Varying a nanobody against a Vibrio Sel1 repeat protein

The target is a Sel1 repeat family protein from Vibrio, or possibly one domain of it: MKLMAVFFLFFIYSTSSFSKELFAMENETEVRLCNNYKDIHHCFTGNIESKSDKDRLGAIVVYLNNYEKLHKLYDYNEILLNLSEMTYKRNFNALILEASIYYQGFHVDRDVNKSVALLKKVPEGKYSAATYGLLGKIYLYILNSNDKNSKKNELYILAKQSFYNSHLMGEESSTRALAFIMLKYGAKDDFIEAGKLLEYLASKGNKEDMDSYEKYQGYSTKILDDVD

The binder starts as this 123-residue nanobody: EVQLVESGGGVVQPGRSLRLSCAASGFTIKYYIMHWVRQAPGKGLEWIGNILPRGDTDYNPSLKSLVTISRDDSTNTLYLQMNSLRAEDTAIYYCARTTFLRFLFGLEGIDSWGKGTLVTVSS

Computed backbone of the complex, before any changes:
């Protein structure tokens, strides 16, 4: 436990700085919203019917992160309806949250097409690095879910564009995802570009990234050995 | 108190199958996203896959044909079935838990880890 806790604390710190915007939404919302309540139950009930969309959305986040405790007391379908009222009004954080619910199938039937449709209602100028990362993950999921999908190349391009935009905004998890899909699904030029991405990630000293680049170097060496 | 305890590791010959277990206590696994992750000697962490609260599974594409994740809600136990084991599957195998929003952040979103169980694949 002590050694694993120290290792994971270092790992979490090195990656959490790039996902800070979504972590801040989760952590700040629950801390800010619930600070003056005696427990999560009272925090939820005190905010779920607020006229403030921010506080209502915060209560929905509290519900989702404390589902085990709260679902027995409050019907999830009513939470989804509450969220849908905010998505109808084009609340961007509500749209992203609902998209995440359907991408995960979080106590609903998974519906990745609905998730994409919800994200597309958010103007691209409002996309964060995390929003582009989520969109890339969804396209990659669709790509991986059906080997006979006639749209494989289109889905690859969409996933690549989404991860690339997220990468440009500084999301290192999207840089790793971009390199991975380029190696697995990409053409010759993508293989070379993936190497540059992996070298960049490895230069920062993360062991997983160093391992990935070492594996790439061995693979690229075998390709070069096939050329006189 | 949240606890995850893996078991079922050991030495196994190449080509054989092995099933790992993860006994969970302090929470009900069907309300969370549960993962299997492994770490080969001297290597970084590798995500194997997950099982979502409604039973849907997602897998690392490079491992998809070799592994199956399942859950027994009556015993609060997570399982990893591994088939056609190879020497490169030698690793410490961990089960792990995330909540709804933390799932979006991959391994950094995991809020609870087991101690791990060692699998050694050798002839």
């Amino acid at each position: 436990m002590k050694l694993m806790a120290v290792f994971f604390l270092f790992f979490i710190y090195s990656t959490s700085s790039f996902s800070k915007e979504l972590f801040a939404m989760e952590n700040e919302t629950e801390v800010r919203l619930c600070n003056n309540y005696k427990d999560i139950h009272h925090c939820f009930t005190g905010n779920i019917e607020s006229k403030s969309d921010k506080d209502r959305l915060g209560a929905i986040v509290v519900y989702l992160n404390n589902y085990e405790k709260l679902h027995k007391l409050y019907d999830y379908n009513e939470i989804l309806l509450n969220l849908s009222e905010m998505t109808y009004k084009r609340n961007f954080n509500a749209l992203i949250l609902e998209a995440s619910i359907y991408y995960q199938g979080f106590h609903v039937d998974r519906d990745v097409n609905k998730s994409v449709a919800l994200l597309k209602k958010v103007p691209e100028g409002k996309y964060s690095a995390a929003t582009y990362g989520l969109l890339g993950k969804i396209y990659l999921y669709i790509l991986n879910s059906n080997d006979k999908n006639s749209k494989k190349n289109e889905l690859y391009i969409l996933a690549k564009q989404s991860f690339y935009n997220s990468h440009l905004m500084g999301e290192e998890s999207s840089t790793r995802a971009l390199a991975f899909i380029m190696l697995k699904y990409g053409a010759k030029d993508d293989f070379i570009e993936a190497g540059k991405l992996l070298e960049y990630l490895a230069s920062k000293g993360n062991k997983e990234d160093m391992d990935s680049y070492e594996k790439y170097q061995g693979y690229s060496t075998k390709i070069l050995d096939d050329v006189d | 108190e949240v606890q995850l305890v893996e078991s079922g590791g050991g030495v196994v010959q190449p080509g054989r199958s092995l099933r790992l277990s993860c006994a969970a206590s302090g929470f009900t696994i069907k309300y969370y996203i549960m993962h299997w992750v492994r770490q080969a000697p001297g290597k970084g962490l590798e995500w194997i896959g997950n099982i979502l609260p409604r039973g849907d599974t997602d897998y690392n594409p490079s491992l998809k044909s070799l592994v199956t994740i399942s859950r027994d809600d009556s015993t609060n136990t997570l399982y990893l079935q591994m088939n056609s084991l190879r020497a490169e599957d030698t690793a410490i195998y961990y089960c792990a838990r995330t909540t709804f929003l933390r799932f979006l952040f991959g391994l950094e979103g995991i809020d609870s880890w087991g101690k791990g169980t060692l699998v050694t694949v050798s002839s």

Numbering runs sequentially along each chain and follows no antibody scheme. The binder's CDR1 loop meets a target helix around Glu68, while CDR2 lies against the target loop from Phe106 to Arg110. CDR3 reaches a largely hydrophobic target patch that includes Leu64, Leu97 and Ile101.

Every structure and binding verdict here comes from computation rather than experiment. Each variant is compared with the parent, meaning the best design so far, and all changes are to the binder.

Do F27L and Y31Q compromise recognition of the target? In CDR1, Phe27 grazes target Glu68, while Tyr31 rests against target Tyr67, Glu68 and His71 and hydrogen-bonds to that histidine. Yes, predicted recognition suffers badly, and the parent stays. The variant has no reliable modelled position, so lost aromatic packing is only a guess at the cause.

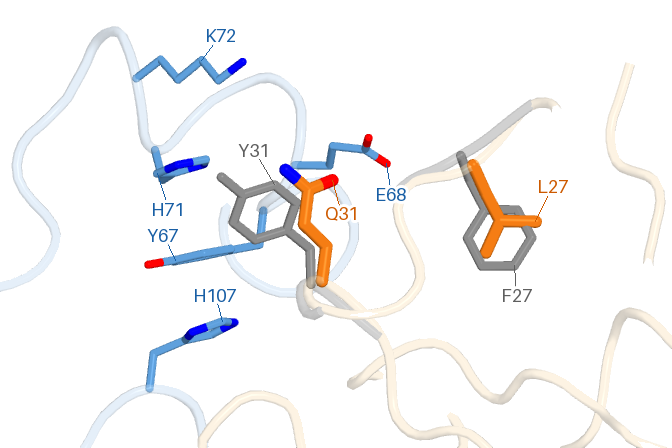
Y31Q and F27L are overlaid on the parent's pose near target Tyr67, Glu68 and His71, with old side chains gray, new ones orange and target residues blue. Here and below, any dashes link polar atoms that lie close in one sampled model; the text follows the consensus of the predictions, so the two can differ.

Where does R54K with F105M stand relative to the parent? Arg54 in CDR2 lies against target His107 and Val108 and forms a salt bridge with Asp109, while Phe105 in CDR3 touches target Ser19, Leu22 and Phe23. The variant is far ahead in predicted binding and becomes the parent. Lys54 keeps arginine's contacts, Met105 settles against target Phe18 and Leu22, and binder Leu104 now reaches target Tyr103. Flexible methionine may help CDR3 fit, though neither change is tested alone.

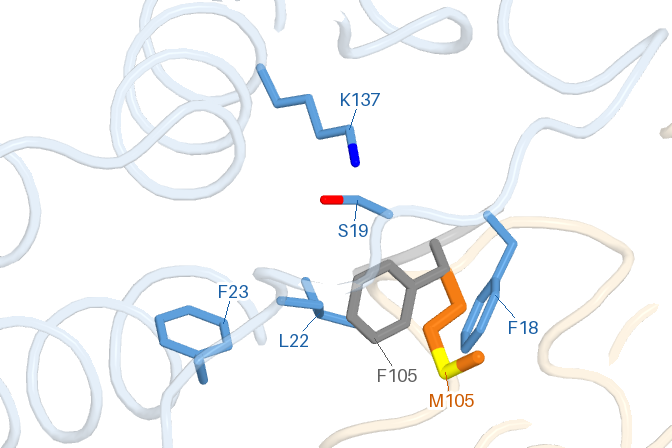
F105M is shown with target Phe18, Ser19, Leu22 and Phe23.

Do F27Y and Y32H weaken or strengthen binding? Both sit in CDR1 by target Glu68, which Phe27 brushes and Tyr32 both leans on and hydrogen-bonds to. Predicted binding weakens greatly, so the pair is dropped. Tyr27 still makes only faint contact, His32 keeps the hydrogen bond without the packing, and binder Tyr31 loses its bond to target His71. The smaller ring at 32 may support the loop less well.

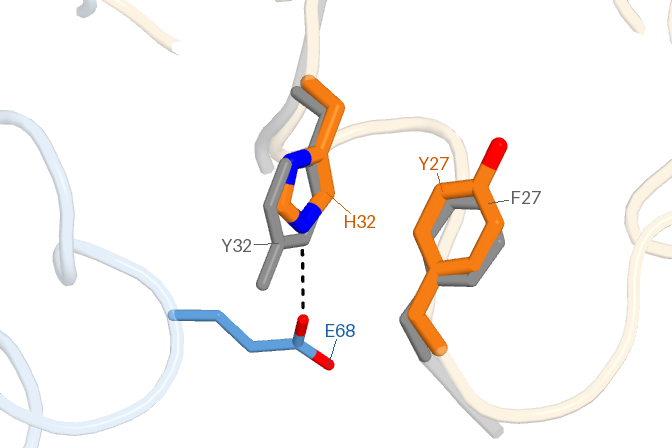
Y32H and F27Y appear beside target Glu68.

With Y31K, L101D and F103H, does the binder hold on as well as before? Tyr31 contacts target Tyr67, Glu68 and His71. In CDR3, Leu101 touches target Met25 and Glu26 and makes a backbone hydrogen bond with Asn65, while Phe103 rests on target Gln104. No, it is predicted to hold on far less well, and the parent stands. No trustworthy arrangement emerges. One possible cause is repulsion between the new Asp101 and target Glu26.

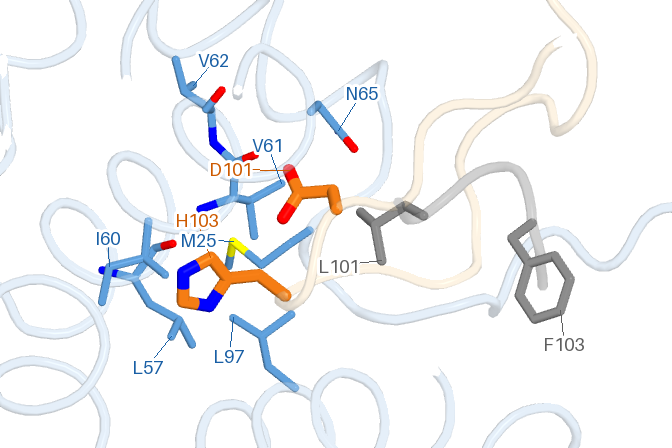
L101D and F103H are overlaid on the parent's pose near target Met25, Val61, Asn65 and Leu97.

Would adopting P53Y and T99S improve the binder? Pro53 in CDR2 sits against target Phe106 and His107, and Thr99 in CDR3 just reaches target Asn65. Yes, the prediction is an improvement, and both carry forward. Tyr53 keeps proline's partners and adds packing and a hydrogen bond with target Gln104, while Ser99 only skims target Glu26 and Asn65. Other contacts come and go, with binder Tyr32 losing its hold on target Glu68. Tyrosine's reach and hydroxyl offer a plausible, though unisolated, explanation.

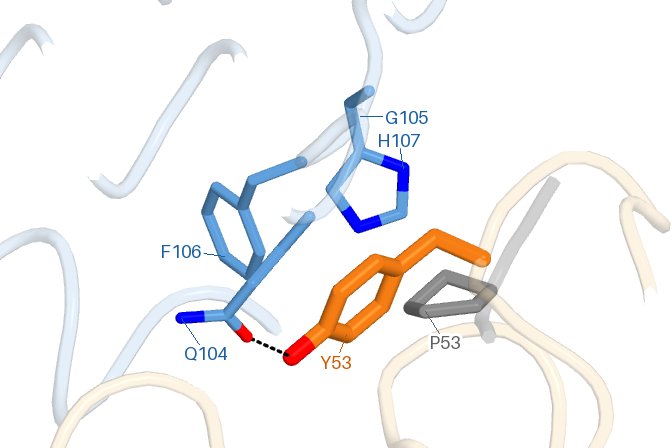
P53Y is shown with target Gln104, Phe106 and His107.

Is recognition compromised by D58L and R102N? Asp58 in CDR2 forms a salt bridge with target Arg110, and Arg102 in CDR3 lies against target Glu26. Yes, modelled recognition declines, and neither is kept. Leu58 touches target Tyr141 instead, and Asn102 finds no lasting partner. Each change removes a charge that complemented its target neighbour, which probably contributes.

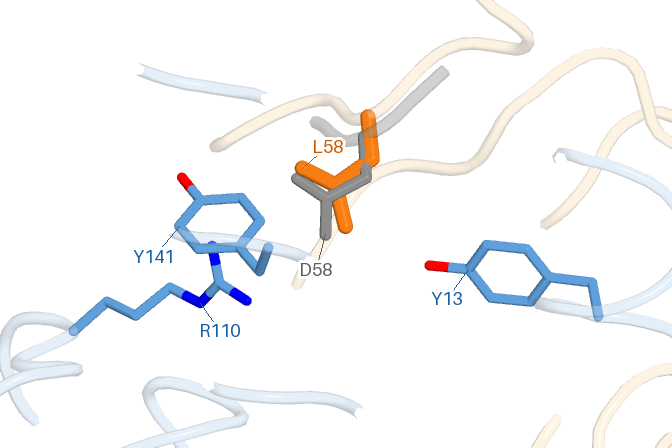
D58L appears with target Tyr13, Arg110 and Tyr141.

Where does a variant with F100Q and E108T in CDR3 rank? Phe100 nestles among target Leu64, Leu97, Ser100, Ile101, Gln104 and Phe106, with a backbone hydrogen bond to Gln104. Binder Glu108 has no consistent contact. The variant falls behind in predicted binding, so the parent remains. The binder shifts, with Gln100 only grazing target Asn65, Tyr67, Glu68 and Phe106, and Thr108 brushing target Ser14 and Thr15. Binder Phe103 moves onto target Leu64 and Leu97, suggesting that this patch prefers a nonpolar ring to a polar amide.

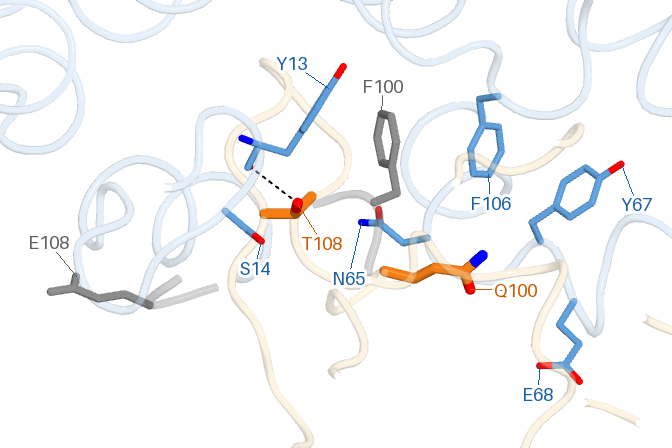
F100Q and E108T are shown near target Ser14, Asn65, Tyr67 and Phe106, with the parent overlaid on the variant's pose.

Do Y32H, K54D and S99Y strengthen binding or weaken it? Tyr32 now lightly touches target Glu68, and Ser99 skims target Glu26 and Asn65. Lys54 lies along target His107 and Val108 and pairs with Asp109. Computed binding weakens sharply, and the variant is set aside without a dependable pose. Asp54 would face a like charge in target Asp109, and Tyr99 may be too bulky, but the effects cannot be separated.

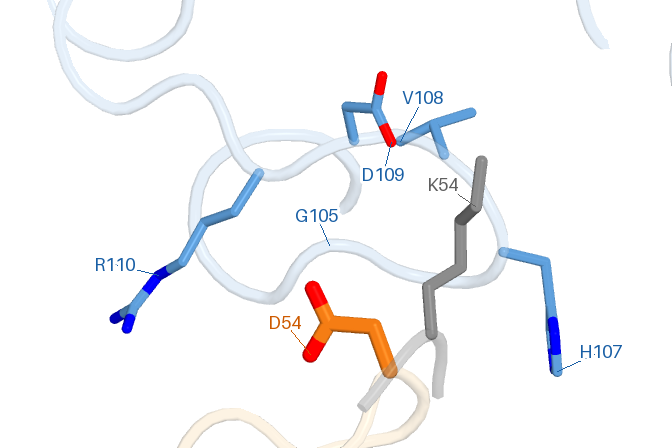
K54D is shown with target His107, Val108, Asp109 and Arg110.

Does the binder keep its grip with F100Y and R102I? Phe100 occupies the hydrophobic patch, and Arg102 leans on target Glu26. No, the predicted grip is much poorer, and the parent is retained. In a shifted pose, Tyr100 lies against target Phe23, Glu26, Asn27 and Asn65, hydrogen-bonding to Asn27. Ile102 touches target Ser100 and makes a backbone hydrogen bond with Glu26. The patch may not tolerate even an added hydroxyl, although losing Arg102 could also matter.

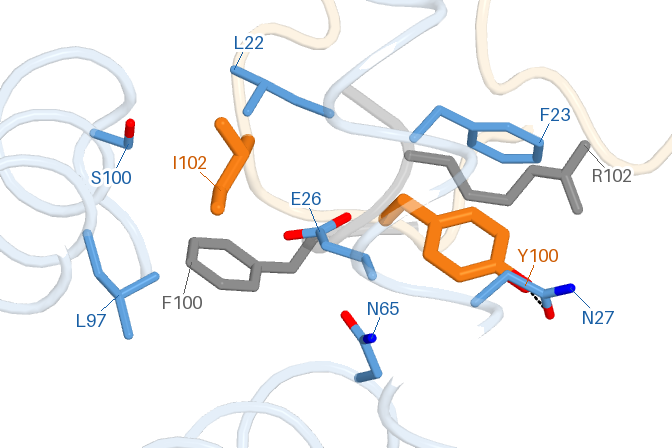
F100Y and R102I appear near target Phe23, Glu26, Asn27 and Ser100, with the parent overlaid on the variant's pose.

Would swapping the parent for a variant with Y31V, I33S and S99T be a step up? Tyr31 touches target Tyr67, Glu68, His71 and His107, with a hydrogen bond to His71. Ile33, also in CDR1, grazes target Gln104, and Ser99 skims target Glu26 and Asn65. Yes, predicted binding improves, and this becomes the parent. Val31 keeps target Tyr67 and Glu68, Ser33 has no stable contact, and Thr99 just reaches target Asn65. Binder Tyr32 regains its hydrogen bond to target Glu68. Smaller neighbours may let it settle, but the contacts do not fully explain the gain.

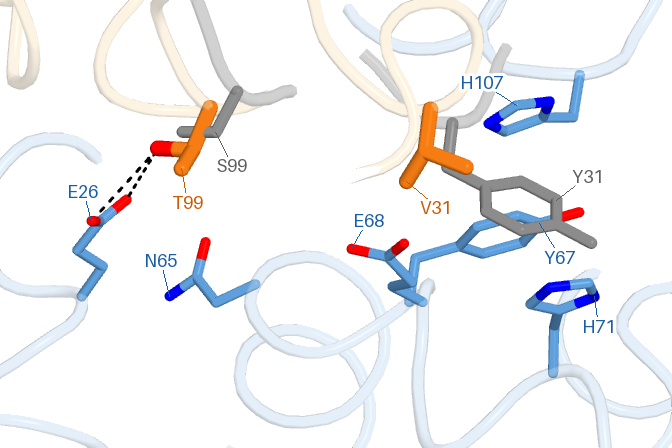
Y31V and S99T are shown with target Asn65, Tyr67, Glu68 and His71.

Do L52P and E108Y compromise recognition? Leu52 in CDR2 rests on target Gln104, while binder Glu108 has no regular partner. Yes, predicted recognition drops steeply, and both are discarded. The binder moves, Pro52 scarcely reaches target Gln104, and binder Asp56 loses target Arg110. Tyr108 finds target Tyr13, Ser17 and Phe18, but added contacts need not mean a better fit. Proline's constrained backbone may distort CDR2.

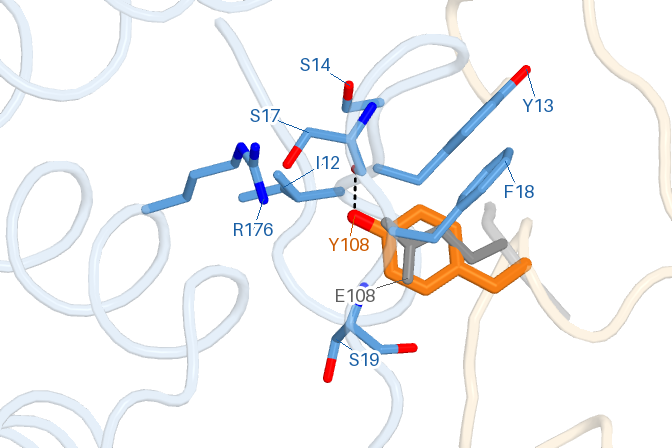
E108Y appears with target Tyr13, Ser17 and Phe18.

How does a variant with V31I, F103W and L104I compare with the parent? Val31 touches target Tyr67 and Glu68, Phe103 rests on target Gln104, and Leu104 makes a backbone hydrogen bond with target Lys137. It trails in predicted binding and is not kept. Ile31 has valine's partners, and Trp103 adds target Tyr103 and Leu134. However, Ile104 loses steady contact, and binder Tyr53 loses its bond to target Gln104. The larger ring or isoleucine's branching near the backbone may disturb these hydrogen bonds.

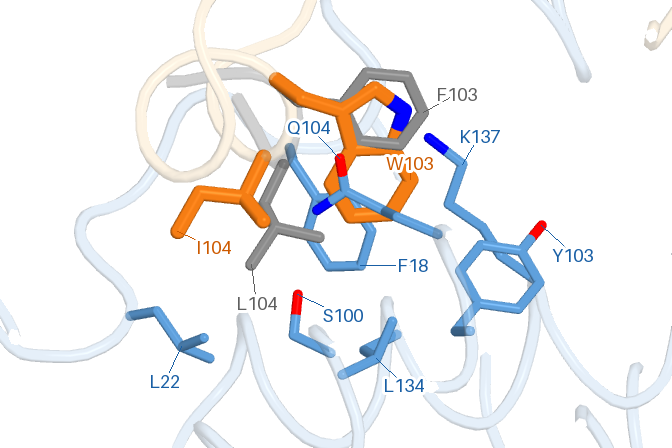
L104I and F103W are shown with target Tyr103, Gln104, Leu134 and Lys137.

Is binding weakened or strengthened by F27R and T99S? Phe27 and Thr99 make only glancing contact, with target Glu68 and Asn65 respectively. It is predicted to weaken, leaving the parent in place. Ser99 stays marginal, while Arg27 forms a salt bridge with target Glu68. Binder Thr28 and Tyr32 lose their hydrogen bonds to that same glutamate, so the bridge seems to displace a more useful network.

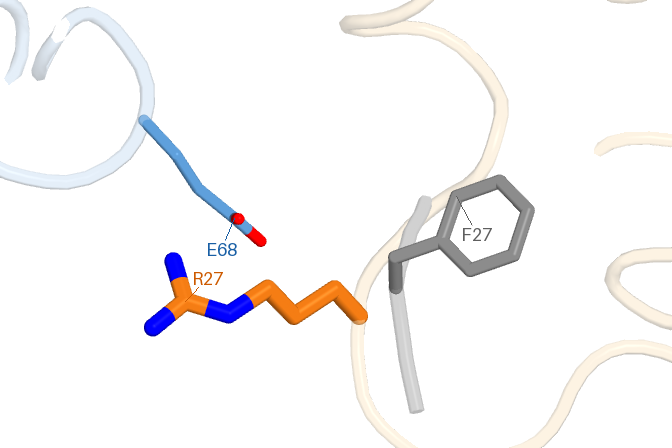
F27R appears beside target Glu68.

Does the binder hold on as well with K54N and D56L in CDR2? Lys54 lies along target His107 and Val108 and pairs with Asp109, while Asp56 touches target Arg110. No, its modelled hold is weaker, and the parent stays. Leu56 still touches target Arg110, but Asn54 only brushes target Val108 and Asp109. Losing lysine's reach and charge is the likely cost, despite a new salt bridge between binder Arg102 and target Glu26.

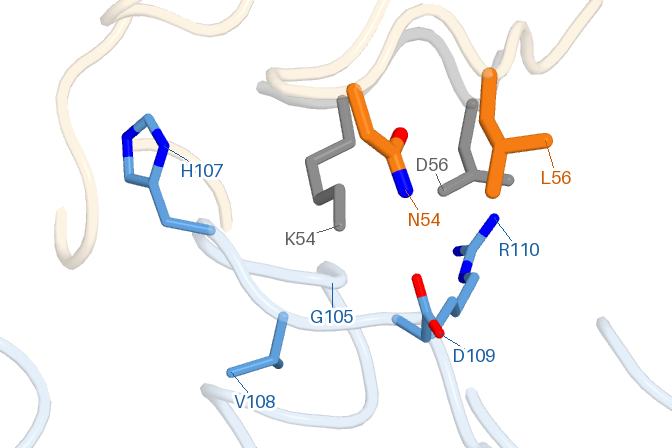
K54N and D56L are shown with target His107, Val108, Asp109 and Arg110.

The best design overall carries Y31V, I33S, P53Y, R54K and F105M, with position 99 back at threonine. It has a confidently modelled interface and is predicted to bind far better than the start. Its sequence is: EVQLVESGGGVVQPGRSLRLSCAASGFTIKVYSMHWVRQAPGKGLEWIGNILYKGDTDYNPSLKSLVTISRDDSTNTLYLQMNSLRAEDTAIYYCARTTFLRFLMGLEGIDSWGKGTLVTVSS

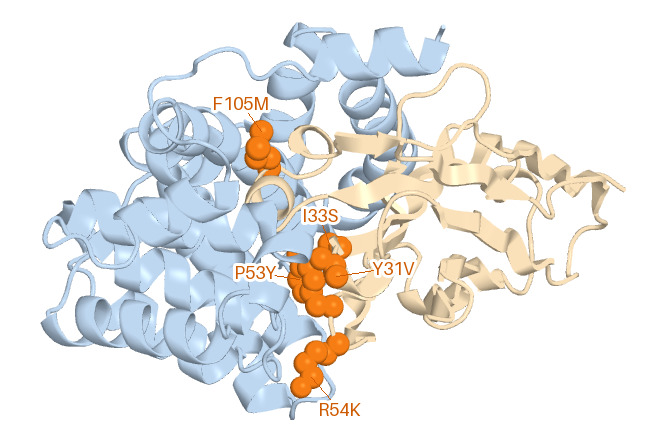
The whole final complex shows the target in pale blue and the binder in pale orange, with side chains that differ from the start as orange spheres.

Because the changes come in groups, preferences at single positions are inferences. In CDR3, the predictions favor Phe100 on the target's hydrophobic patch, with Leu101, Arg102, Phe103 and Leu104 retained and methionine at 105. In CDR2, they favor Leu52 and Tyr53 against target Gln104, a long positive side chain at 54 for target Asp109, and an acidic one at 58 for target Arg110. In CDR1, compact, nonpolar Val31 is enough, provided Thr28 and Tyr32 can hydrogen-bond to target Glu68. The predictions argue against polar groups at binder position 100, proline at 52, histidine at 32, removing or reversing the paired charges, and adding contacts at the expense of existing hydrogen bonds.